# Shaping a minibinder against the chaperone NarJ

The target is NarJ from Piscirickettsiaceae, a chaperone that helps assemble respiratory nitrate reductase. Its binding site is a mostly helical surface with both nonpolar and charged side chains.

Target sequence: MTNQEHSTSNGTQTVQELHLLASLLGEPTEESLPLLEEIAPQLPWLSDAALEQLRETPLEEWQAEHTRLFISGRPHTECVPFESVWREGQMIGESAMALKRLYDAFGFTPDAELPADFLGSELECLAFALTHHADKEETLVELLEHLHGWIPKFAKAVRIHAELELYRDWAKRLEALFA

Starting binder, 63 residues: MLEIIEFILLERLEEAFPEQRKVVEEELKALKESKSWEEFLEKLKKIRKKYPGYKFKFKKDER

Computed backbone of the complex, before any changes:
């Protein structure tokens, strides 16, 4: 019984989880909660409390929380999801340039409308690389160094400032993966 | 970090050609002995010196 856990789901679970973690940076829609409830049995880090809170939260309030945390908060955005902010104290810096070269090296095409150092793009690139290019060790190490270098600090800020348990659970998982 | 490294190394071990398996097993041992990403990287550098020119290749490169 124990041996099958190892071989059948390990790689697929990790990649699928990275896609999910990236997707939760997006603005929630009417479909977001039903999808989370459908996949929740596969996500030990997502608490029942987070799901219960979301069921009682109008979508517009969830969207307002997302905007407040990641996009535009007052007096400022506490959890800006861009590596350069956390490493360099400003938007669009050397981190974004380095990531663009890494994406090219993997053949990964990020959203052109966002700076390359967007957390979602970094996570999606890791998922892509684990799927297609796990043999590119030097390039993988460099990408992992980027993630390791800022995500724990970012995640701590999310844990401190989030009002929805979803985002606290999400941040704890990011910290566990990248600390 | 160590969880992601373990995923990579277990996937490599599953897909390793016989000549690569010894190196992947050394990497897994190094991971087990490491307390941090930085410690693992130090051990990995030593392994790469021990096996110059080593580059892992998957038998299957799809998805």
């Amino acid at each position: 019984m124990t041996n099958q856990e190892h071989s059948t789901s390990n790689g697929t679970q990790t990649v699928q989880e990275l896609h999910l973690l990236a997707s939760l940076l997006g603005e929630p829609t009417e479909e977001s909660l039903p999808l989370l409830e459908e996949i929740a049995p596969q996500l030990p880090w997502l608490s029942d409390a987070a799901l219960e809170q979301l069921r009682e939260t109008p979508l517009e309030e969830w969207q307002a929380e997302h905007t407040r945390l990641f996009i535009s908060g007052r007096p400022h955005t506490e959890c800006v999801p861009f590596e350069s902010v956390w490493r360099e104290g400003q938007m669009i810096g050397e981190s974004a340039m380095a990531l663009k070269r890494l994406y090219d090296a993997f053949g990964f095409t990020p959203d052109a409308e966002l700076p390359a150092d967007f957390l979602g793009s970094e996570l999606e690139c890791l998922a892509f690389a684990l799927t297609h290019h796990a043999d590119k060790e030097e390039t993988l190490v460099e990408l992992l160094e980027h993630l390791h270098g800022w995500i724990p600090k970012f995640a701590k800020a999310v844990r401190i400032h989030a009002e929805l348990e979803l985002y606290r659970d999400w941040a704890k998982r990011l910290e566990a993966l990248f600390a | 970090m160590l969880e992601i490294i373990e995923f990579i190394l277990l996937e490599r071990l599953e897909e390793a050609f016989p000549e690569q398996r010894k190196v992947v097993e050394e990497e897994l041992k190094a991971l087990k002995e490491s307390k941090s990403w930085e410690e693992f990287l130090e051990k990995l550098k030593k392994i790469r010196k021990k096996y110059p020119g080593y580059k892992f290749k998957f038998k299957k490169d799809e998805r």

All structures and outcomes here come from making and comparing computational predictions, not from measurement. Each mutant is built on, and judged against, the best design so far, called the baseline.

## L2K

What does L2K do in the binder's first helix? The mutant ranks lower and is dropped. L2 has no stable contact with the target, yet with lysine the binder cannot be placed reliably. The contacts do not explain why.

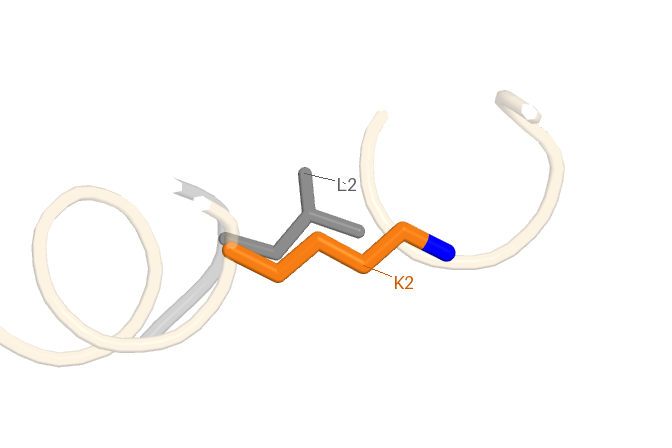
L2K, with the old side chain gray and the new one orange; target residues, blue in close-ups, are too distant to appear here. These views use one predicted model apiece and draw its polar contacts as dashes; some don't hold up in repeat predictions, and the text doesn't count them.

## L41M

How does L41M fare in the third helix? It is computed to be favorable and enters the baseline. Leucine only grazes target V141 and E145, whereas methionine rests against V141. The longer, flexible side chain probably reaches this nonpolar spot more easily.

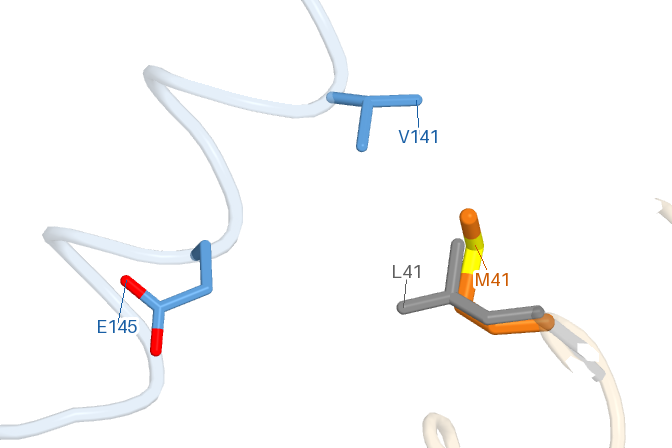
L41M beside target V141 and E145.

## M1Q, E38F and F56K

What follows from combining M1Q, E38F and F56K? Computed binding goes down, so the baseline stays. Binder M1 lies against target L144, H148 and F178 and forms backbone hydrogen bonds with L177 and A179; glutamine has only a backbone bond to target A176. F38 loses glutamate's hydrogen bond to target H148, and K56 loses a faint touch on target D135.

The binder also shifts, parting its R12 and F58 from target A134 and its R48 from target E137. New packing by binder I4 and I5 apparently does not compensate.

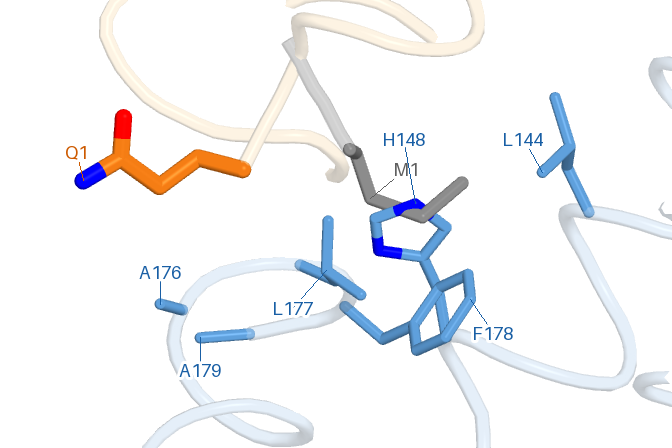
M1Q with target L144, H148 and A176 to A179.

## M1A

And M1A by itself? This is a far poorer predicted binder, with no dependable placement, and it is set aside. Alanine removes most of the side chain that meets target L144, H148 and F178, packing that this baseline seems to rely on.

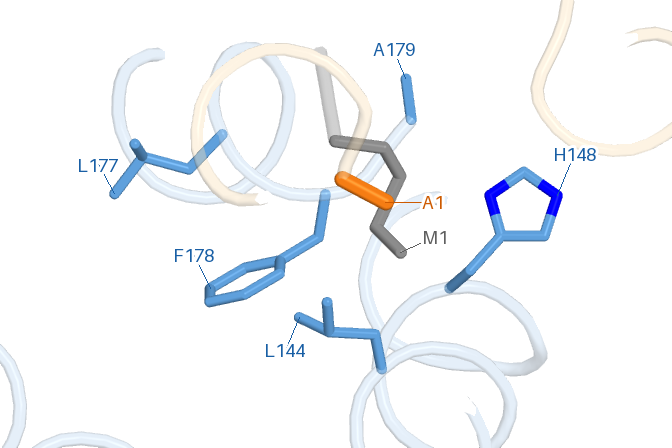
M1A with target L144, H148 and L177 to A179.

## L10K, E14R and R48A

Where do L10K, E14R and R48A leave the design? It ranks far lower and is discarded. Binder L10 and E14 make no lasting target contact, while R48 forms a salt bridge with target E137. Losing that bridge may matter, but so may the added positive charge on the first helix. The mutant's position is too uncertain to tell.

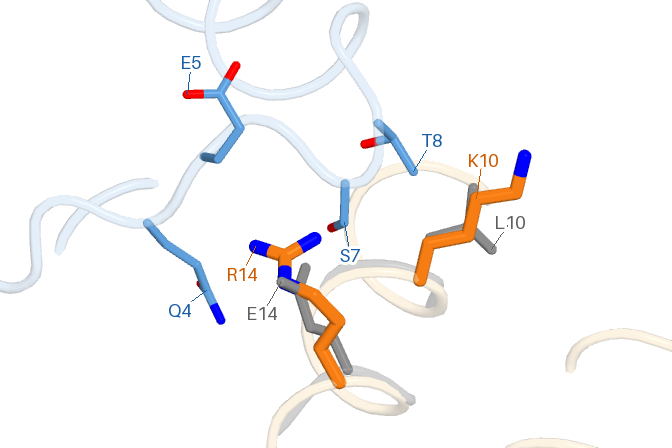
E14R and L10K laid onto the baseline's pose, near target Q4, E5, S7 and T8.

## E11I and R12L

What happens with E11I and R12L? The pair is predicted to be very harmful and is not kept. Binder E11 has no regular partner, but R12 hydrogen-bonds to the backbone of target A134 and pairs with target E137. Leucine's side chain can do neither, and no convincing complex emerges.

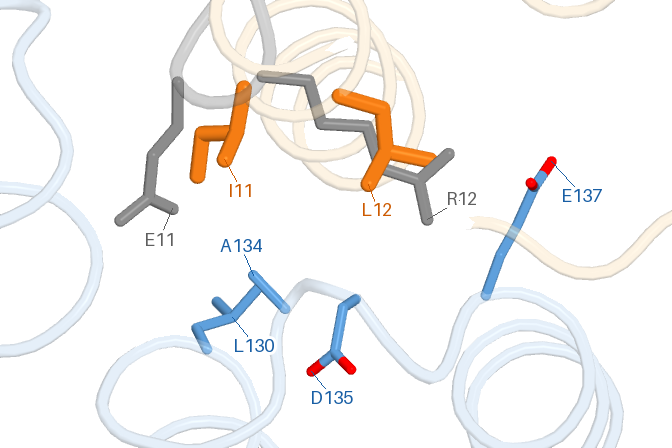
R12L and E11I with target L130, A134, D135 and E137.

## F7V

Does F7V change anything? It is predicted to be harmless but brings no gain, so F7 stays. The ring lies on target G11, T14 and L130, while valine merely brushes target N10, G11 and T14. The ring's packing seems to contribute little.

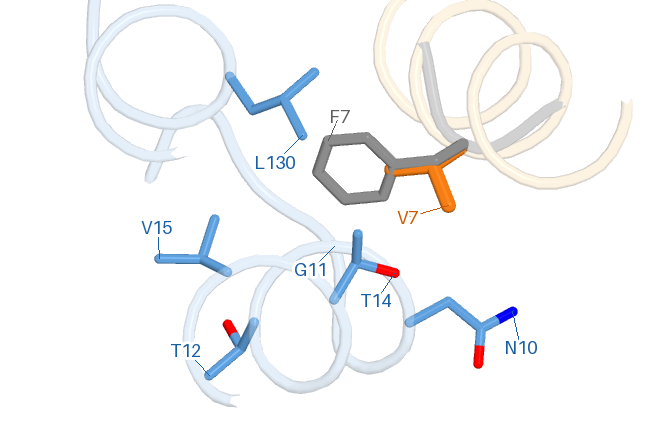
F7V with target N10, G11, T12, T14, V15 and L130.

## L2K, F40Y and F58N

How do L2K, F40Y and F58N perform together? They are computed to be unfavorable and are left behind. Binder positions 2 and 40 hold no steady contact before or after. N58 keeps target D135 but loses A134, while binder R12 gains packing on target E137. The lost ring need not be the cause, since L2K ranks lower by itself.

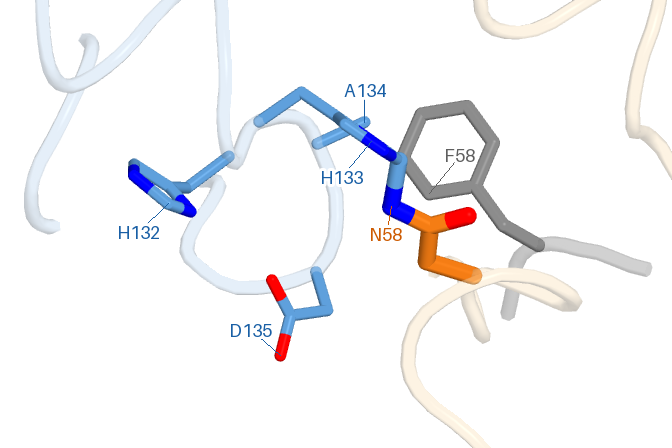
F58N beside target H132, H133, A134 and D135.

## F7H, I8Y and R63S

What about F7H, I8Y and R63S? Computed binding goes down sharply, and the baseline stands. Binder F7 and I8 both lean on target L130, whereas R63 has no stable partner. Tyrosine may be too bulky or polar for I8's place, but the mutant has no trustworthy bound structure and no single mutation can be blamed.

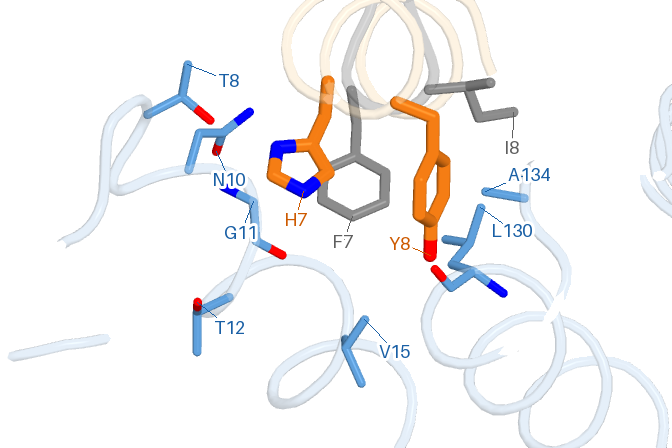
I8Y and F7H laid onto the baseline's pose, with target residues including N10, G11, L130 and A134.

## R12L

What does R12L do with E11 left intact? This mutant ranks far lower and is rejected. Its placement is again unresolved, so R12L alone is enough to account for the earlier pair's result. The likely cause is the loss of arginine's bonds to target A134 and E137.

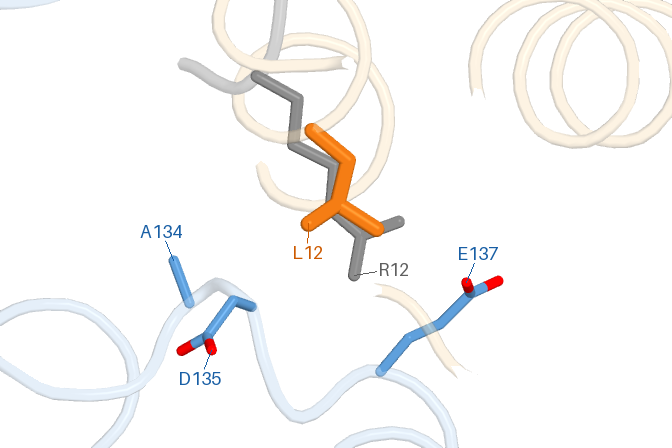
R12L with target A134, D135 and E137.

## M1A, I5M and L44R

What comes of M1A alongside I5M and L44R? The mutant is a better predicted binder and becomes the baseline. Where L44 hardly reaches target E137, R44 forms salt bridges with both E137 and E138. M5 makes light contact with target V141 and L144, which I5 lacks. A1 loses target L144 but keeps H148, F178 and the backbone bonds.

Elsewhere, binder I4 gains target L126 and binder R48 gains target E138, while binder W37 loses target V141. Since M1A alone is predicted to be very harmful, its companions probably compensate, though their shares cannot be separated.

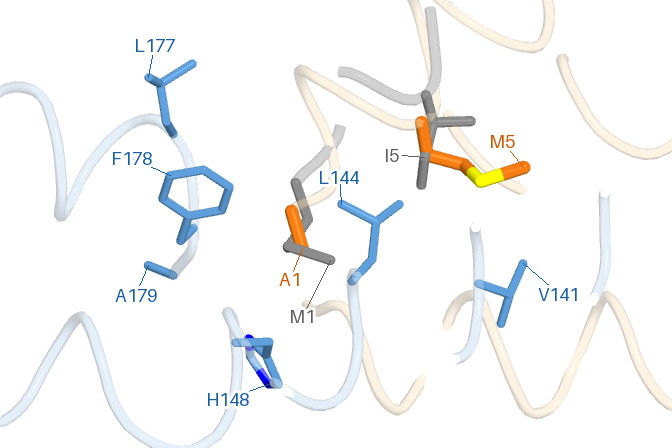
M1A and I5M with target V141, L144, H148 and L177 to A179.

## E11R, R44E and F58Y

How does the design respond to E11R, R44E and F58Y? It ranks far lower, and none is retained. R11 and Y58 gain hydrogen bonds to the backbone of target L130 and A134, respectively. However, E44 loses both salt bridges, and binder R48 lets go of target E138. Placing a negative charge near two target glutamates is a plausible cause, though it is not tested alone.

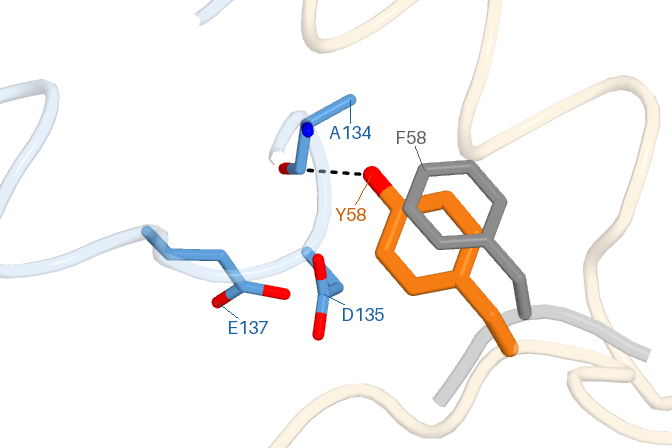
F58Y with target A134, D135 and E137.

## W37N

What is the effect of W37N? It is computed to be highly unfavorable, so W37 remains. Tryptophan spreads over target L144, E145 and H148 and hydrogen-bonds to E145. Asparagine keeps that bond but none of the packing, and binder I4 loses target L126. The ring's broad surface appears to be what counts.

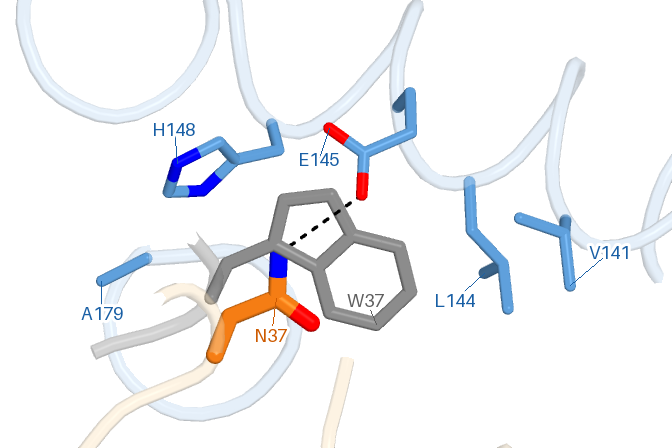
W37N with target V141, L144, E145, H148 and A179.

## D61T

Does D61T, near the binder's tail, make a difference? Computed binding is about the same, and the baseline is unchanged. D61 sits near the like-charged target D135, while threonine makes no persistent contact. Any repulsion relieved in this loop is probably weak.

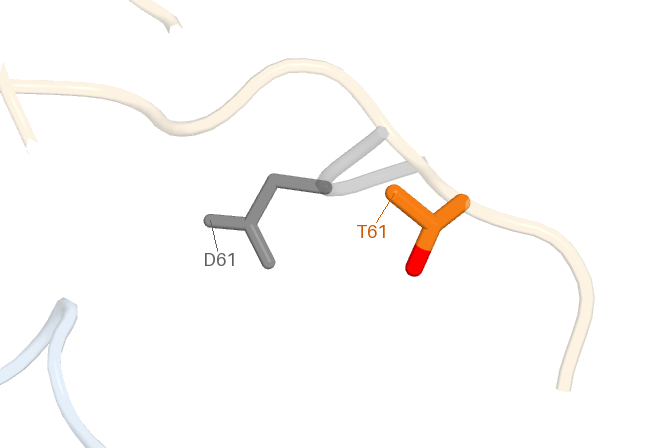
D61T, with the old binder laid onto the new pose and no target residue near enough to draw.

## R48K

How does R48K compare? It ranks about level and is not adopted. Arginine bridges to target E137 and E138, lysine only to E137. One bridge here may suffice, perhaps because binder R44 also faces both glutamates.

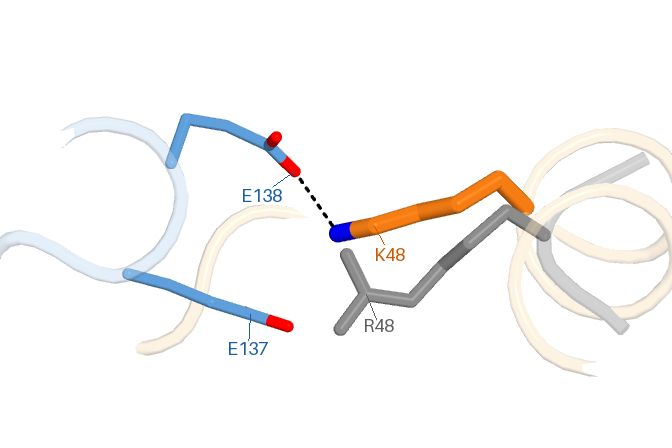
R48K with target E137 and E138.

## F7V and E27M

What does F7V do when joined by E27M? Computed binding goes up, and both enter the baseline. V7 again gives up the ring's packing for glancing contacts. M27, in the second helix, has no stable partner but removes a negative charge near target E137.

Binder M5 now settles against target E137 and L144, and binder I8 against target L140. In exchange, binder R12 loses its bond to target A134 and its packing on E137, and binder R48 loses its bridge to E137. F7V alone is neutral on an earlier baseline, so reduced repulsion is a reasonable inference, although the two mutations may cooperate.

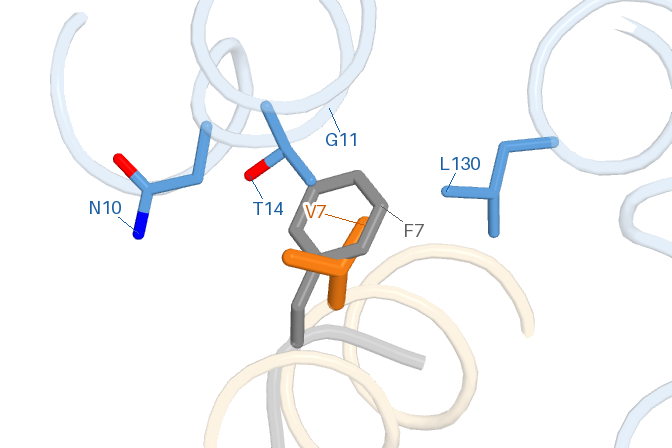
F7V with target N10, G11, T14 and L130.

## I8A, E38V and R48Y

What results from I8A, E38V and R48Y? The mutant is a far poorer predicted binder and is dropped. A8 only skims target L130 and L140, where isoleucine sits snugly. V38 loses the hydrogen bond and packing with target H148. Y48 trades a salt bridge with target E138 for a hydrogen bond and packing with E137. Any of these changes could contribute.

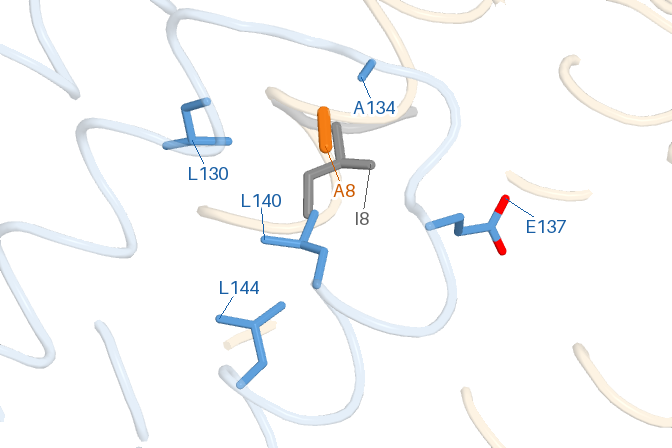
I8A with target L130, A134, E137, L140 and L144.

## What NarJ wants from a binder

The best design carries M1A, I5M, F7V, E27M, L41M and L44R. It ranks far higher than the start, and its interface is predicted with confidence.

Final sequence: ALEIMEVILLERLEEAFPEQRKVVEEMLKALKESKSWEEFMEKRKKIRKKYPGYKFKFKKDER

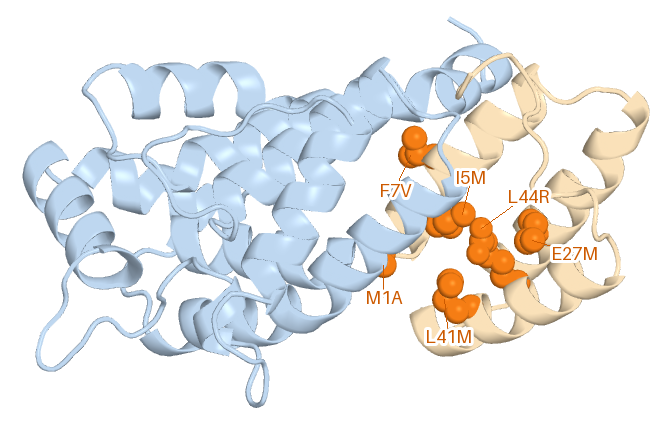
The final complex, with the target pale blue, the binder pale orange and side chains that differ from the start as orange spheres.

The predictions favor nonpolar cover for target L126, L130, L140, V141, L144, L177 and F178. Binder I4, M5, I8 and M41 supply it, together with a large aromatic ring at position 37. The binder's first residue bonds through its backbone to target L177 and A179, while binder E3 and E38 engage target R173 and H148.

They also favor positive side chains facing target E137 and E138: arginine at binder positions 12 and 44, and arginine or lysine at 48. Binder position 7 tolerates valine, and 61 threonine.

The predictions argue against making R12 nonpolar or shrinking W37. Less directly, they disfavor acidic residues at binder positions 27 and 44 and large changes of size at 8. Shortening M1 depends on context, and is tolerated here only alongside I5M and L44R.